# Substitutions in an antibody Fv directed at a Pseudomonas protein

The target is a reverse transcriptase domain-containing protein from Pseudomonas. The site addressed by the antibody Fv spans a helix, the loop that follows it and several neighbouring strands, with the C-terminal region at one edge.

Target sequence: MTSFYLRGVQTIPCMSIFAEEFLPKISCFNSLTRDLRKASIEVKHLVFLDNKIFIDPSSVRQLQREFGQELRGIRYSTEGRVTRNTVTIREVDVVWLTQVKEQDQ

Starting Fv: VH: EVQLVESGAEVKKPGSSVKVSCKASGDIFSSLDISWVRQAPGQGLEWMGGIFTLFDATNYAQKFQGRVTITADESTSTAYMELSSLRSEDTAVYYCARRRYVDVGGGYYESGGLVWGQGTTVTVSS VL: QSALTQPASVSGSLGQSVTISCTGSSSDVGRLYDLSWYQQHPGKAPNLMIYDTNRASGVSNRFSGSKSGNTASLTISGLQAEDEADYYCSSLLNVLIYVFGGGTKLTVL

The two are predicted to dock like this:
Amino acid sequence: MTSFYLRGVQTIPCMSIFAEEFLPKISCFNSLTRDLRKASIEVKHLVFLDNKIFIDPSSVRQLQREFGQELRGIRYSTEGRVTRNTVTIREVDVVWLTQVKEQDQ
Amino acid sequence: EVQLVESGAEVKKPGSSVKVSCKASGDIFSSLDISWVRQAPGQGLEWMGGIFTLFDATNYAQKFQGRVTITADESTSTAYMELSSLRSEDTAVYYCARRRYVDVGGGYYESGGLVWGQGTTVTVSS
Amino acid sequence: QSALTQPASVSGSLGQSVTISCTGSSSDVGRLYDLSWYQQHPGKAPNLMIYDTNRASGVSNRFSGSKSGNTASLTISGLQAEDEADYYCSSLLNVLIYVFGGGTKLTVL
């Protein structure tokens, strides 16, 4: 039998490794979300099952100022005229979208 | 592939400043992600600082804080490093280096080491 | 401290193998993020050989990289005269800051 509670309660012994990994992951995700908001970073979407927090591009300077020492794993992907920028903070992906820069019109 | 071309060699007097440029070409990303690394004769590689325009961020090694200024111009894909109050021990080769991105499939790119400029020799002598 | 530690020199005979170590001395540097190895011949810029544990394009399969815990290794098999050079490891403290090892001079006997 596996059971667990998300907050404020005694954990029951768990026979599944899944339950042990789930609680630390959701705790890290929620903690980072709170810290981002405390730092005045505009959080647009929370996608826990994909381990992603989407922020507004206007917050990227503030992200570096407050979390620069923790930024890991810069990654890019492109789709059409949009670049998806991803960094990792405390094992959670923080993502923002930017437009591909145009040379001339 | 990304290529980095630095400005030419310079001979400077003690107390003066030097400004080295680094132009990136062939880059598929518009943001500049340039580090400056120097190497004195017979010595190892020494990271001085870097700029990552995606974050509007500039970082300096503590040893150079206050003497080095790193800037960038995304429109020309060029980064600059200025070192002030030059001394004879600042004689070195100054490299710029850019984060290398590797296509890992599906339109995704990850960092995979550095691409280096050819180096700029700066000689400080009276 | 928070630096990457390499032996100052290593040597090996033609045809033999050598291994160069790179050890992070703190919890941050010891994670070896974006670990890379560079070869530098006199008067030349550093040249990327290994990123993480992968060979860079055009690098001979005589070069291999590995890492375990806070230590990375560059192994060069079948030593040739042109392998005589300085070798540097590097890692990221974070996406903004690079750390370099002190370098290892490889002498081919």

All structures and changes in binding described here are computed, and none is confirmed by measurement. Numbering is sequential along each chain; antibody residues are marked heavy or light, and unmarked residues belong to the target.

In the starting model, CDR-H2 meets a largely hydrophobic surface that includes V60, L71, I74, V87 and W96. CDR-H3 lies along I74 to S77, while the light chain covers the end of the helix and the loop around R72. Salt bridges join heavy D56 to R61 and heavy E74 to K101. Each design is built on the running best, initially the starting Fv, and compared with it.

## 1. Heavy S30W, light V95R and light L96H

The predicted effect of heavy S30W, light V95R and light L96H is a probable impairment of binding. Originally, heavy S30 rests against K101 and light L96 against Q64, while light V95 contacts L71, R72 and I74. The variant cannot be placed reliably. An arginine near R72 could be repelled, but no single substitution can be blamed.

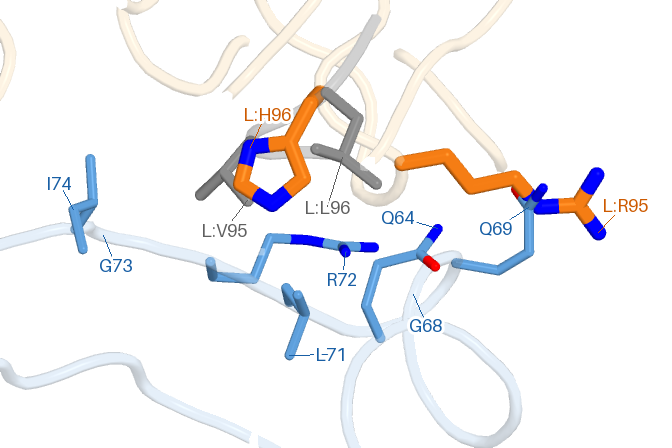
Light V95R and L96H are overlaid on the earlier pose near Q64, L71, R72 and I74, with old side chains gray, new ones orange and target residues blue. Only one of the repeated predictions is pictured each time, with dashes for its possible hydrogen bonds; the text follows the consensus of the predictions, so the two can differ.

## 2. Light V95N

Given light V95N, binding is expected to diminish. The valine, in CDR-L3, forms a main-chain hydrogen bond with L71 and sets its side chain against L71, R72 and I74. No dependable pose emerges for asparagine, so it is only an inference that a small polar amide suits this nonpolar patch poorly. The starting Fv remains the running best.

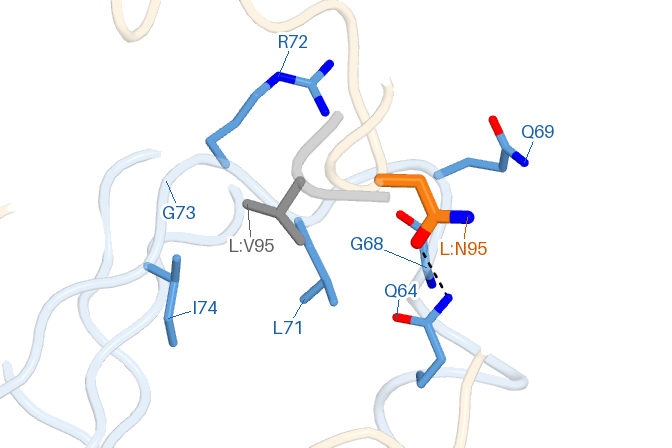
Light V95N is shown beside target L71, R72 and I74.

## 3. Heavy L54I, R99K and Y101W

Grafting heavy L54I, R99K and Y101W onto the running best improves its predicted grip on the target. Heavy W101 keeps the tyrosine's contacts with I74 and Y76 while offering a broader ring. Heavy K99 only grazes I74, where arginine was closely seated, and heavy I54 trades leucine's packing against I74, Y76 and W96 for glancing contacts.

Nearby, heavy F55 gains I74 and heavy Y109 settles against Y76, although heavy S30, F52 and E110 lose packing. The benefit cannot be assigned to one substitution, and all three are carried forward.

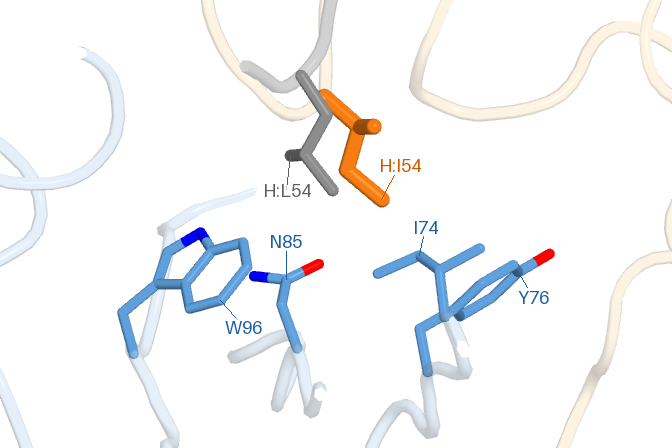
Heavy L54I is shown among target I74, Y76, N85 and W96.

## 4. Heavy G107K, heavy S111R and light L96F

In the prediction, heavy G107K, heavy S111R and light L96F together seem to hurt binding severely. Beforehand, heavy G107 skims Y76, S77 and T78, heavy S111 brushes I74, and light L96 lies against Q64. The new pose is uncertain. Two long cationic side chains in CDR-H3 may be poorly accommodated near R72 and R75, though neither is tested alone. The set is discarded.

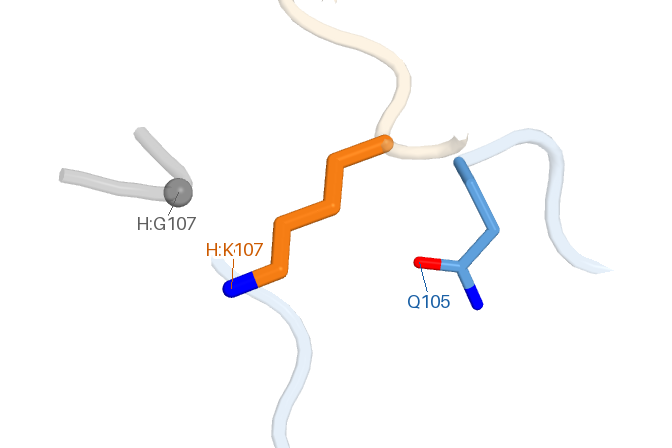
Heavy G107K is overlaid on the earlier pose with target Q105.

## 5. Light V95Y

Introducing light V95Y produces no appreciable shift in predicted binding. Tyrosine preserves the valine's packing against L71 and I74, reaches R72 and hydrogen-bonds to the L71 backbone. Other contacts form elsewhere, while heavy F55 loses V87. Set beside asparagine, this suggests that the position needs nonpolar surface more than a particular size. Valine stays.

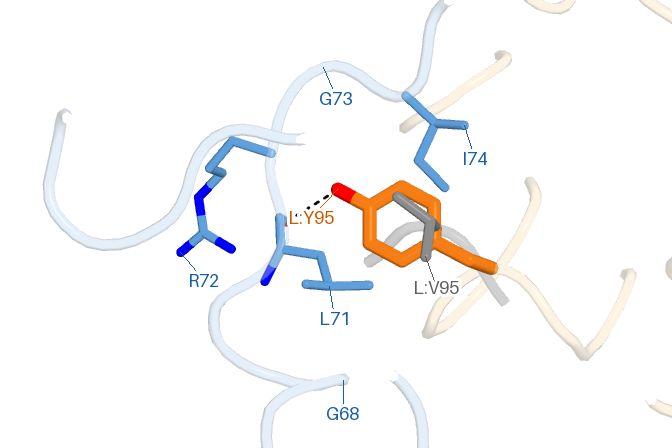
Light V95Y is shown against the target loop from L71 to I74.

## 6. Heavy F29Y and I54L

For heavy F29Y with heavy I54L, the computed outcome is a probable improvement. In CDR-H1, tyrosine retains the ring contact with Y76 and adds a hydrogen bond to N85, a plausible use of its hydroxyl. The restored leucine sits against W96, which isoleucine only brushed. Heavy F52 and K99 regain I74 and heavy E110 regains R75, while heavy D56 loses a backbone hydrogen bond to R61. Both substitutions are kept, their separate contributions unresolved.

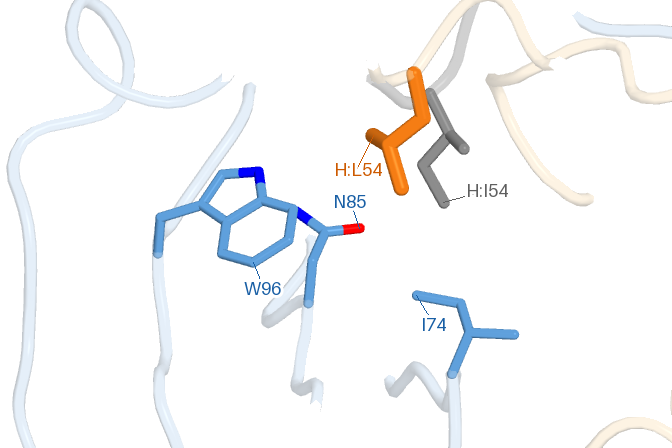
Heavy I54L is shown with target I74, N85 and W96.

## 7. Light L96F

With light L96F alone, binding is expected to improve. Leucine makes only marginal contact with Q64 in the running best, whereas phenylalanine lies across Q64, G68 and L71. Because G68 has no side chain, it plausibly leaves room for a flat ring against the helix. Light Y33 also gains a hydrogen bond to the I74 backbone. The substitution is carried forward, and its result here points to the heavy-chain changes as the likelier problem in design 4.

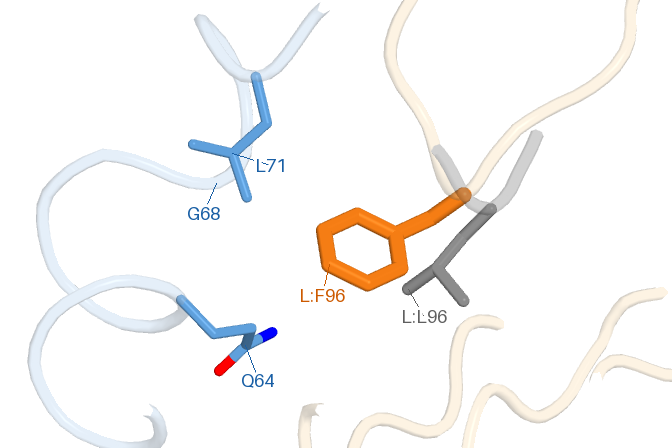
Light L96F is shown beside target Q64, G68 and L71.

## 8. Heavy Y108G and light F96V

Adding heavy Y108G and light F96V to the running best leaves its modelled grip about the same. Glycine gives up the tyrosine's packing against S77, and valine reaches only Q64. The R61 salt bridge is among further losses, but heavy S111 now hydrogen-bonds to the I74 backbone and light D28 to Q69. These gains may offset the missing rings, perhaps because glycine lets CDR-H3 adjust. Neither substitution is retained.

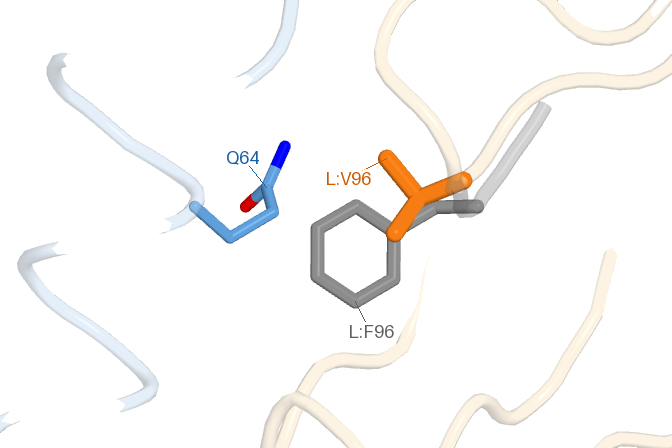
Light F96V is shown near target Q64, with the previous binder overlaid on the new pose.

## 9. Heavy W101Y

Heavy W101Y seems binding-neutral in the prediction. Tryptophan spans I74 and Y76, whereas tyrosine holds only Y76. Heavy I28 gains contact with Y76, and light Y33 loses its hydrogen bond to I74. The larger ring thus appears dispensable in this background, which cautions against crediting it for design 3. The running best keeps tryptophan.

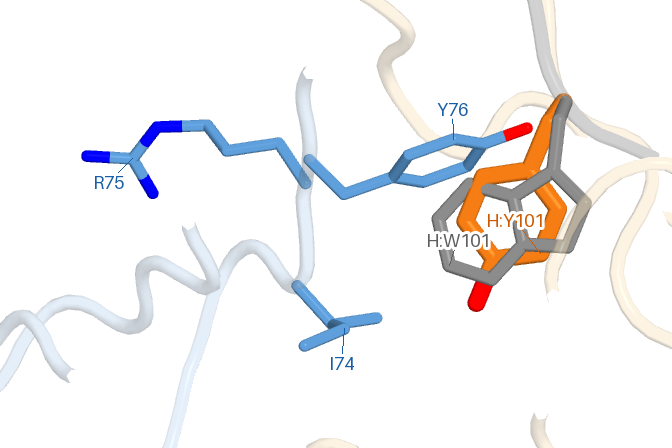
Heavy W101Y is shown alongside target I74, R75 and Y76.

## 10. Heavy S111F

Introducing heavy S111F brings a predicted improvement in binding. Serine and phenylalanine alike only graze I74, so the direct contacts do not explain the result. Elsewhere, light R31 no longer sits close to the like-charged R72, and light Y33 loses its contacts with G73. Relief of charge repulsion is a possible indirect cause. This design becomes the running best.

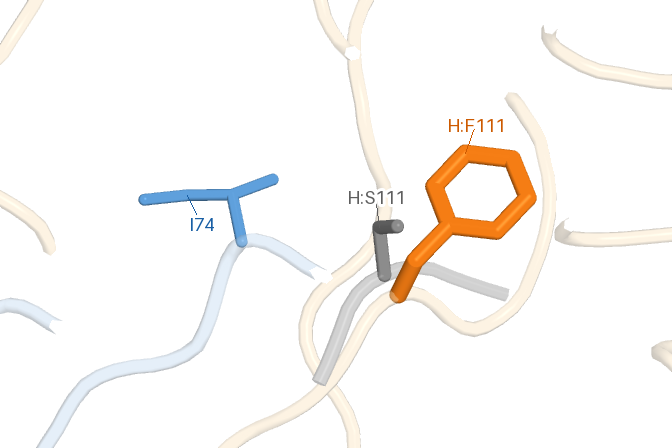
Heavy S111F is shown with target I74.

## 11. Heavy S30G and W101F

The computed effect of heavy S30G with heavy W101F is probably negligible. Serine rests against K101 and D104, while glycine scarcely reaches K101. Phenylalanine preserves the tryptophan's packing against I74 and Y76, suggesting that an aromatic face suffices there without a polar group. Neither substitution is adopted.

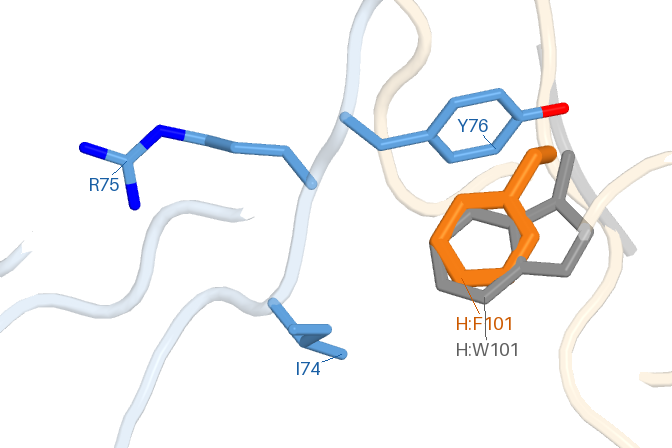
Heavy W101F is shown alongside target I74, R75 and Y76.

## 12. Heavy Y109M

Given heavy Y109M, binding is expected to be essentially unaltered. Both residues lie against Y76 and form a backbone-to-backbone hydrogen bond with it. Such pairing between CDR-H3 and a target strand needs no particular side chain, and methionine appears to supply adequate nonpolar contact. Tyrosine remains.

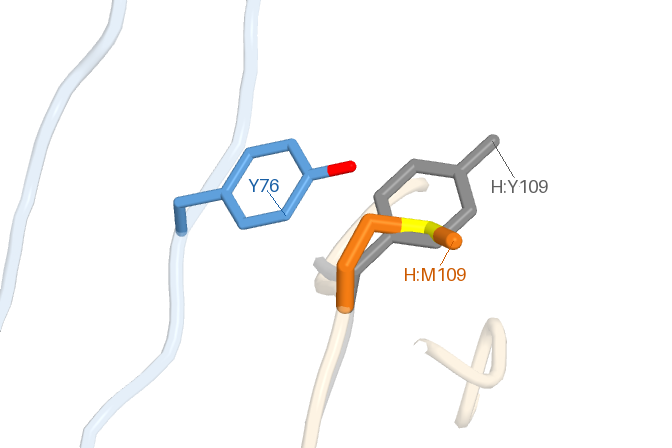
Heavy Y109M is shown next to target Y76.

## 13. Heavy D56N, light Y33G and light F96Y

Grafting heavy D56N, light Y33G and light F96Y onto the running best greatly loosens its predicted grip. Neutral heavy N56 has a backbone hydrogen bond to R61 in place of the salt bridge, and light G33 lacks the ring that lay against R72. Light Y96 hydrogen-bonds to Q64 and the G68 backbone but no longer contacts L71.

The K101 salt bridge also disappears, as do the backbone bonds from light L93 to R72 and light V95 to L71. The new hydrogen bonds apparently cannot repay such widespread losses, although the cost of each substitution is unknown. All are rejected.

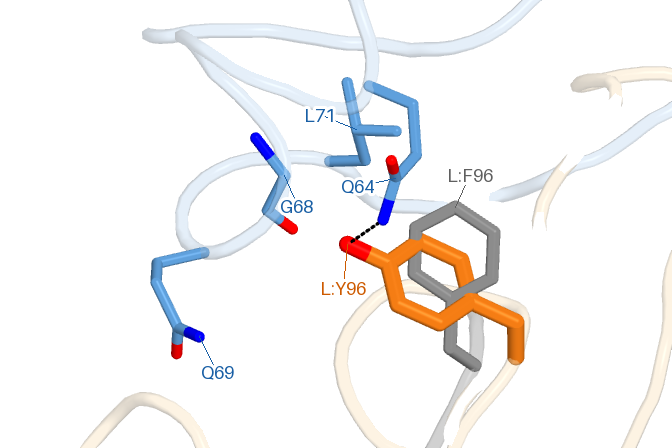
Light F96Y is shown among target Q64, G68, Q69 and L71.

## 14. Heavy Y109W

As modelled, heavy Y109W seems neutral for binding. Tryptophan keeps both the main-chain hydrogen bond and the packing with Y76, while heavy L54 loses contact with N85. As with methionine, the conserved backbone pairing seems to matter more than which large side chain is present. The running best is unchanged.

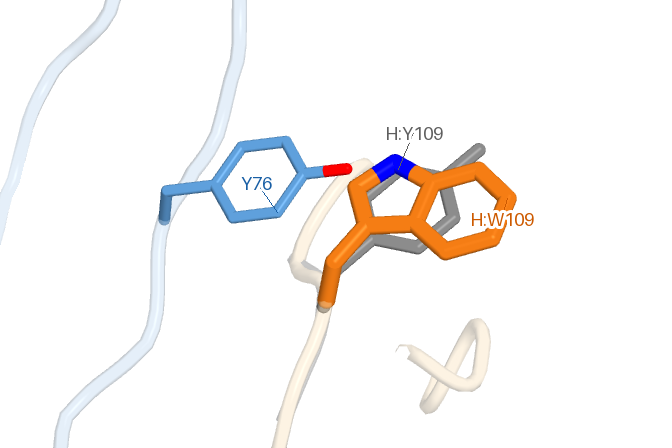
Heavy Y109W is shown next to target Y76.

## 15. Heavy G107S and light F96L

Introducing heavy G107S and light F96L gives a decline in predicted binding. Serine, like glycine, only skims the strand at Y76 and S77. Leucine gives up G68 and L71 and hardly meets Q64, and the K101 salt bridge is among the contacts lost elsewhere. Since this reverses design 7, removal of the ring is the likely cause, though serine may contribute. Neither substitution is kept.

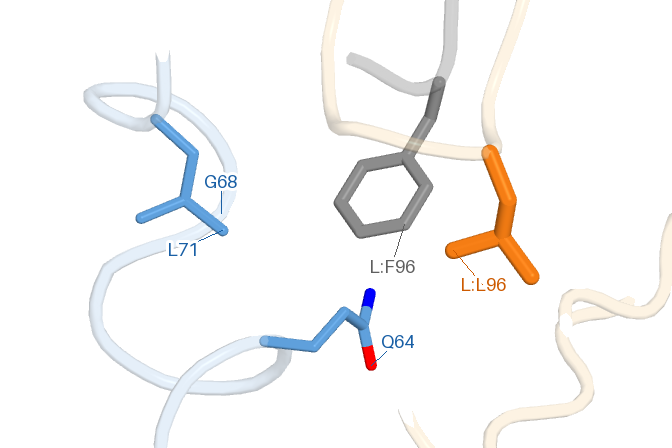
Light F96L is shown beside target Q64, G68 and L71.

## 16. Heavy S30Y

For heavy S30Y, the prediction is a probable draw. Whereas serine contacts K101 and D104, tyrosine lies against Y76 and T83 and hydrogen-bonds to N85. Heavy Y29 simultaneously loses its own contacts with Y76 and N85, so one tyrosine appears merely to take over its neighbour's role. Serine is retained.

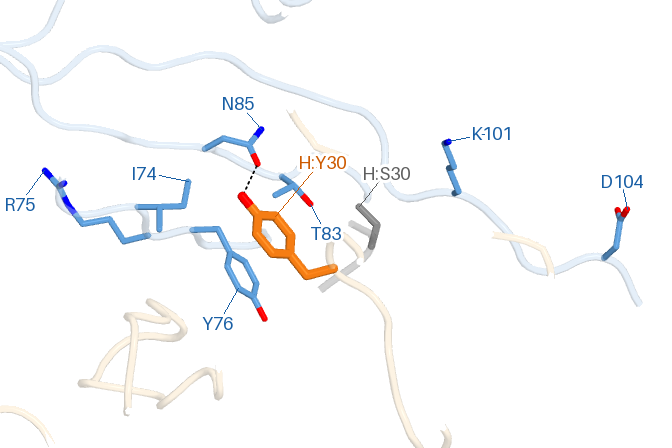
Heavy S30Y is shown with target Y76, T83, N85, K101 and D104.

## The best design and what the predictions favor

Design 10 is the best overall, with predicted binding far better than that of the starting Fv and a confidently modelled interface. It carries heavy F29Y, R99K, Y101W and S111F together with light L96F.

Final Fv: VH: EVQLVESGAEVKKPGSSVKVSCKASGDIYSSLDISWVRQAPGQGLEWMGGIFTLFDATNYAQKFQGRVTITADESTSTAYMELSSLRSEDTAVYYCARKRWVDVGGGYYEFGGLVWGQGTTVTVSS VL: QSALTQPASVSGSLGQSVTISCTGSSSDVGRLYDLSWYQQHPGKAPNLMIYDTNRASGVSNRFSGSKSGNTASLTISGLQAEDEADYYCSSLLNVFIYVFGGGTKLTVL

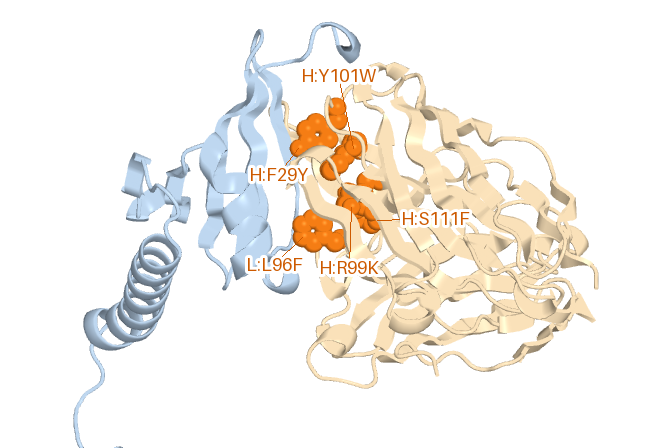
The whole final complex is shown with the target pale blue, the binder pale orange and side chains that differ from the start as orange spheres.

The predictions favor hydrophobic and aromatic coverage of L71, I74, Y76 and W96. Heavy F52 and F55, never varied, supply much of it alongside heavy L54. Heavy position 101 accepts tryptophan, tyrosine or phenylalanine, and heavy 109 accepts tyrosine, methionine or tryptophan while its backbone pairs with Y76. Light 95 suits valine or tyrosine. The best-isolated gains come from phenylalanine at light 96, over the helix at G68, and at heavy 111, where the mechanism is unclear. Around this core, the favored model has heavy Y29 hydrogen-bonded to N85, light Y33 against R72, and acidic heavy D56 and E74 opposite R61 and K101.

The predictions disfavor asparagine at light 95 and a return to leucine at light 96, although valine at the latter is tolerated together with heavy Y108G. On the weaker evidence of combined substitutions, they also argue against adding positive charge near the stretch from R72 to R75, and against removing the partners of R61 and R72 together. An added contact offers little expected benefit when it simply displaces a neighbour's.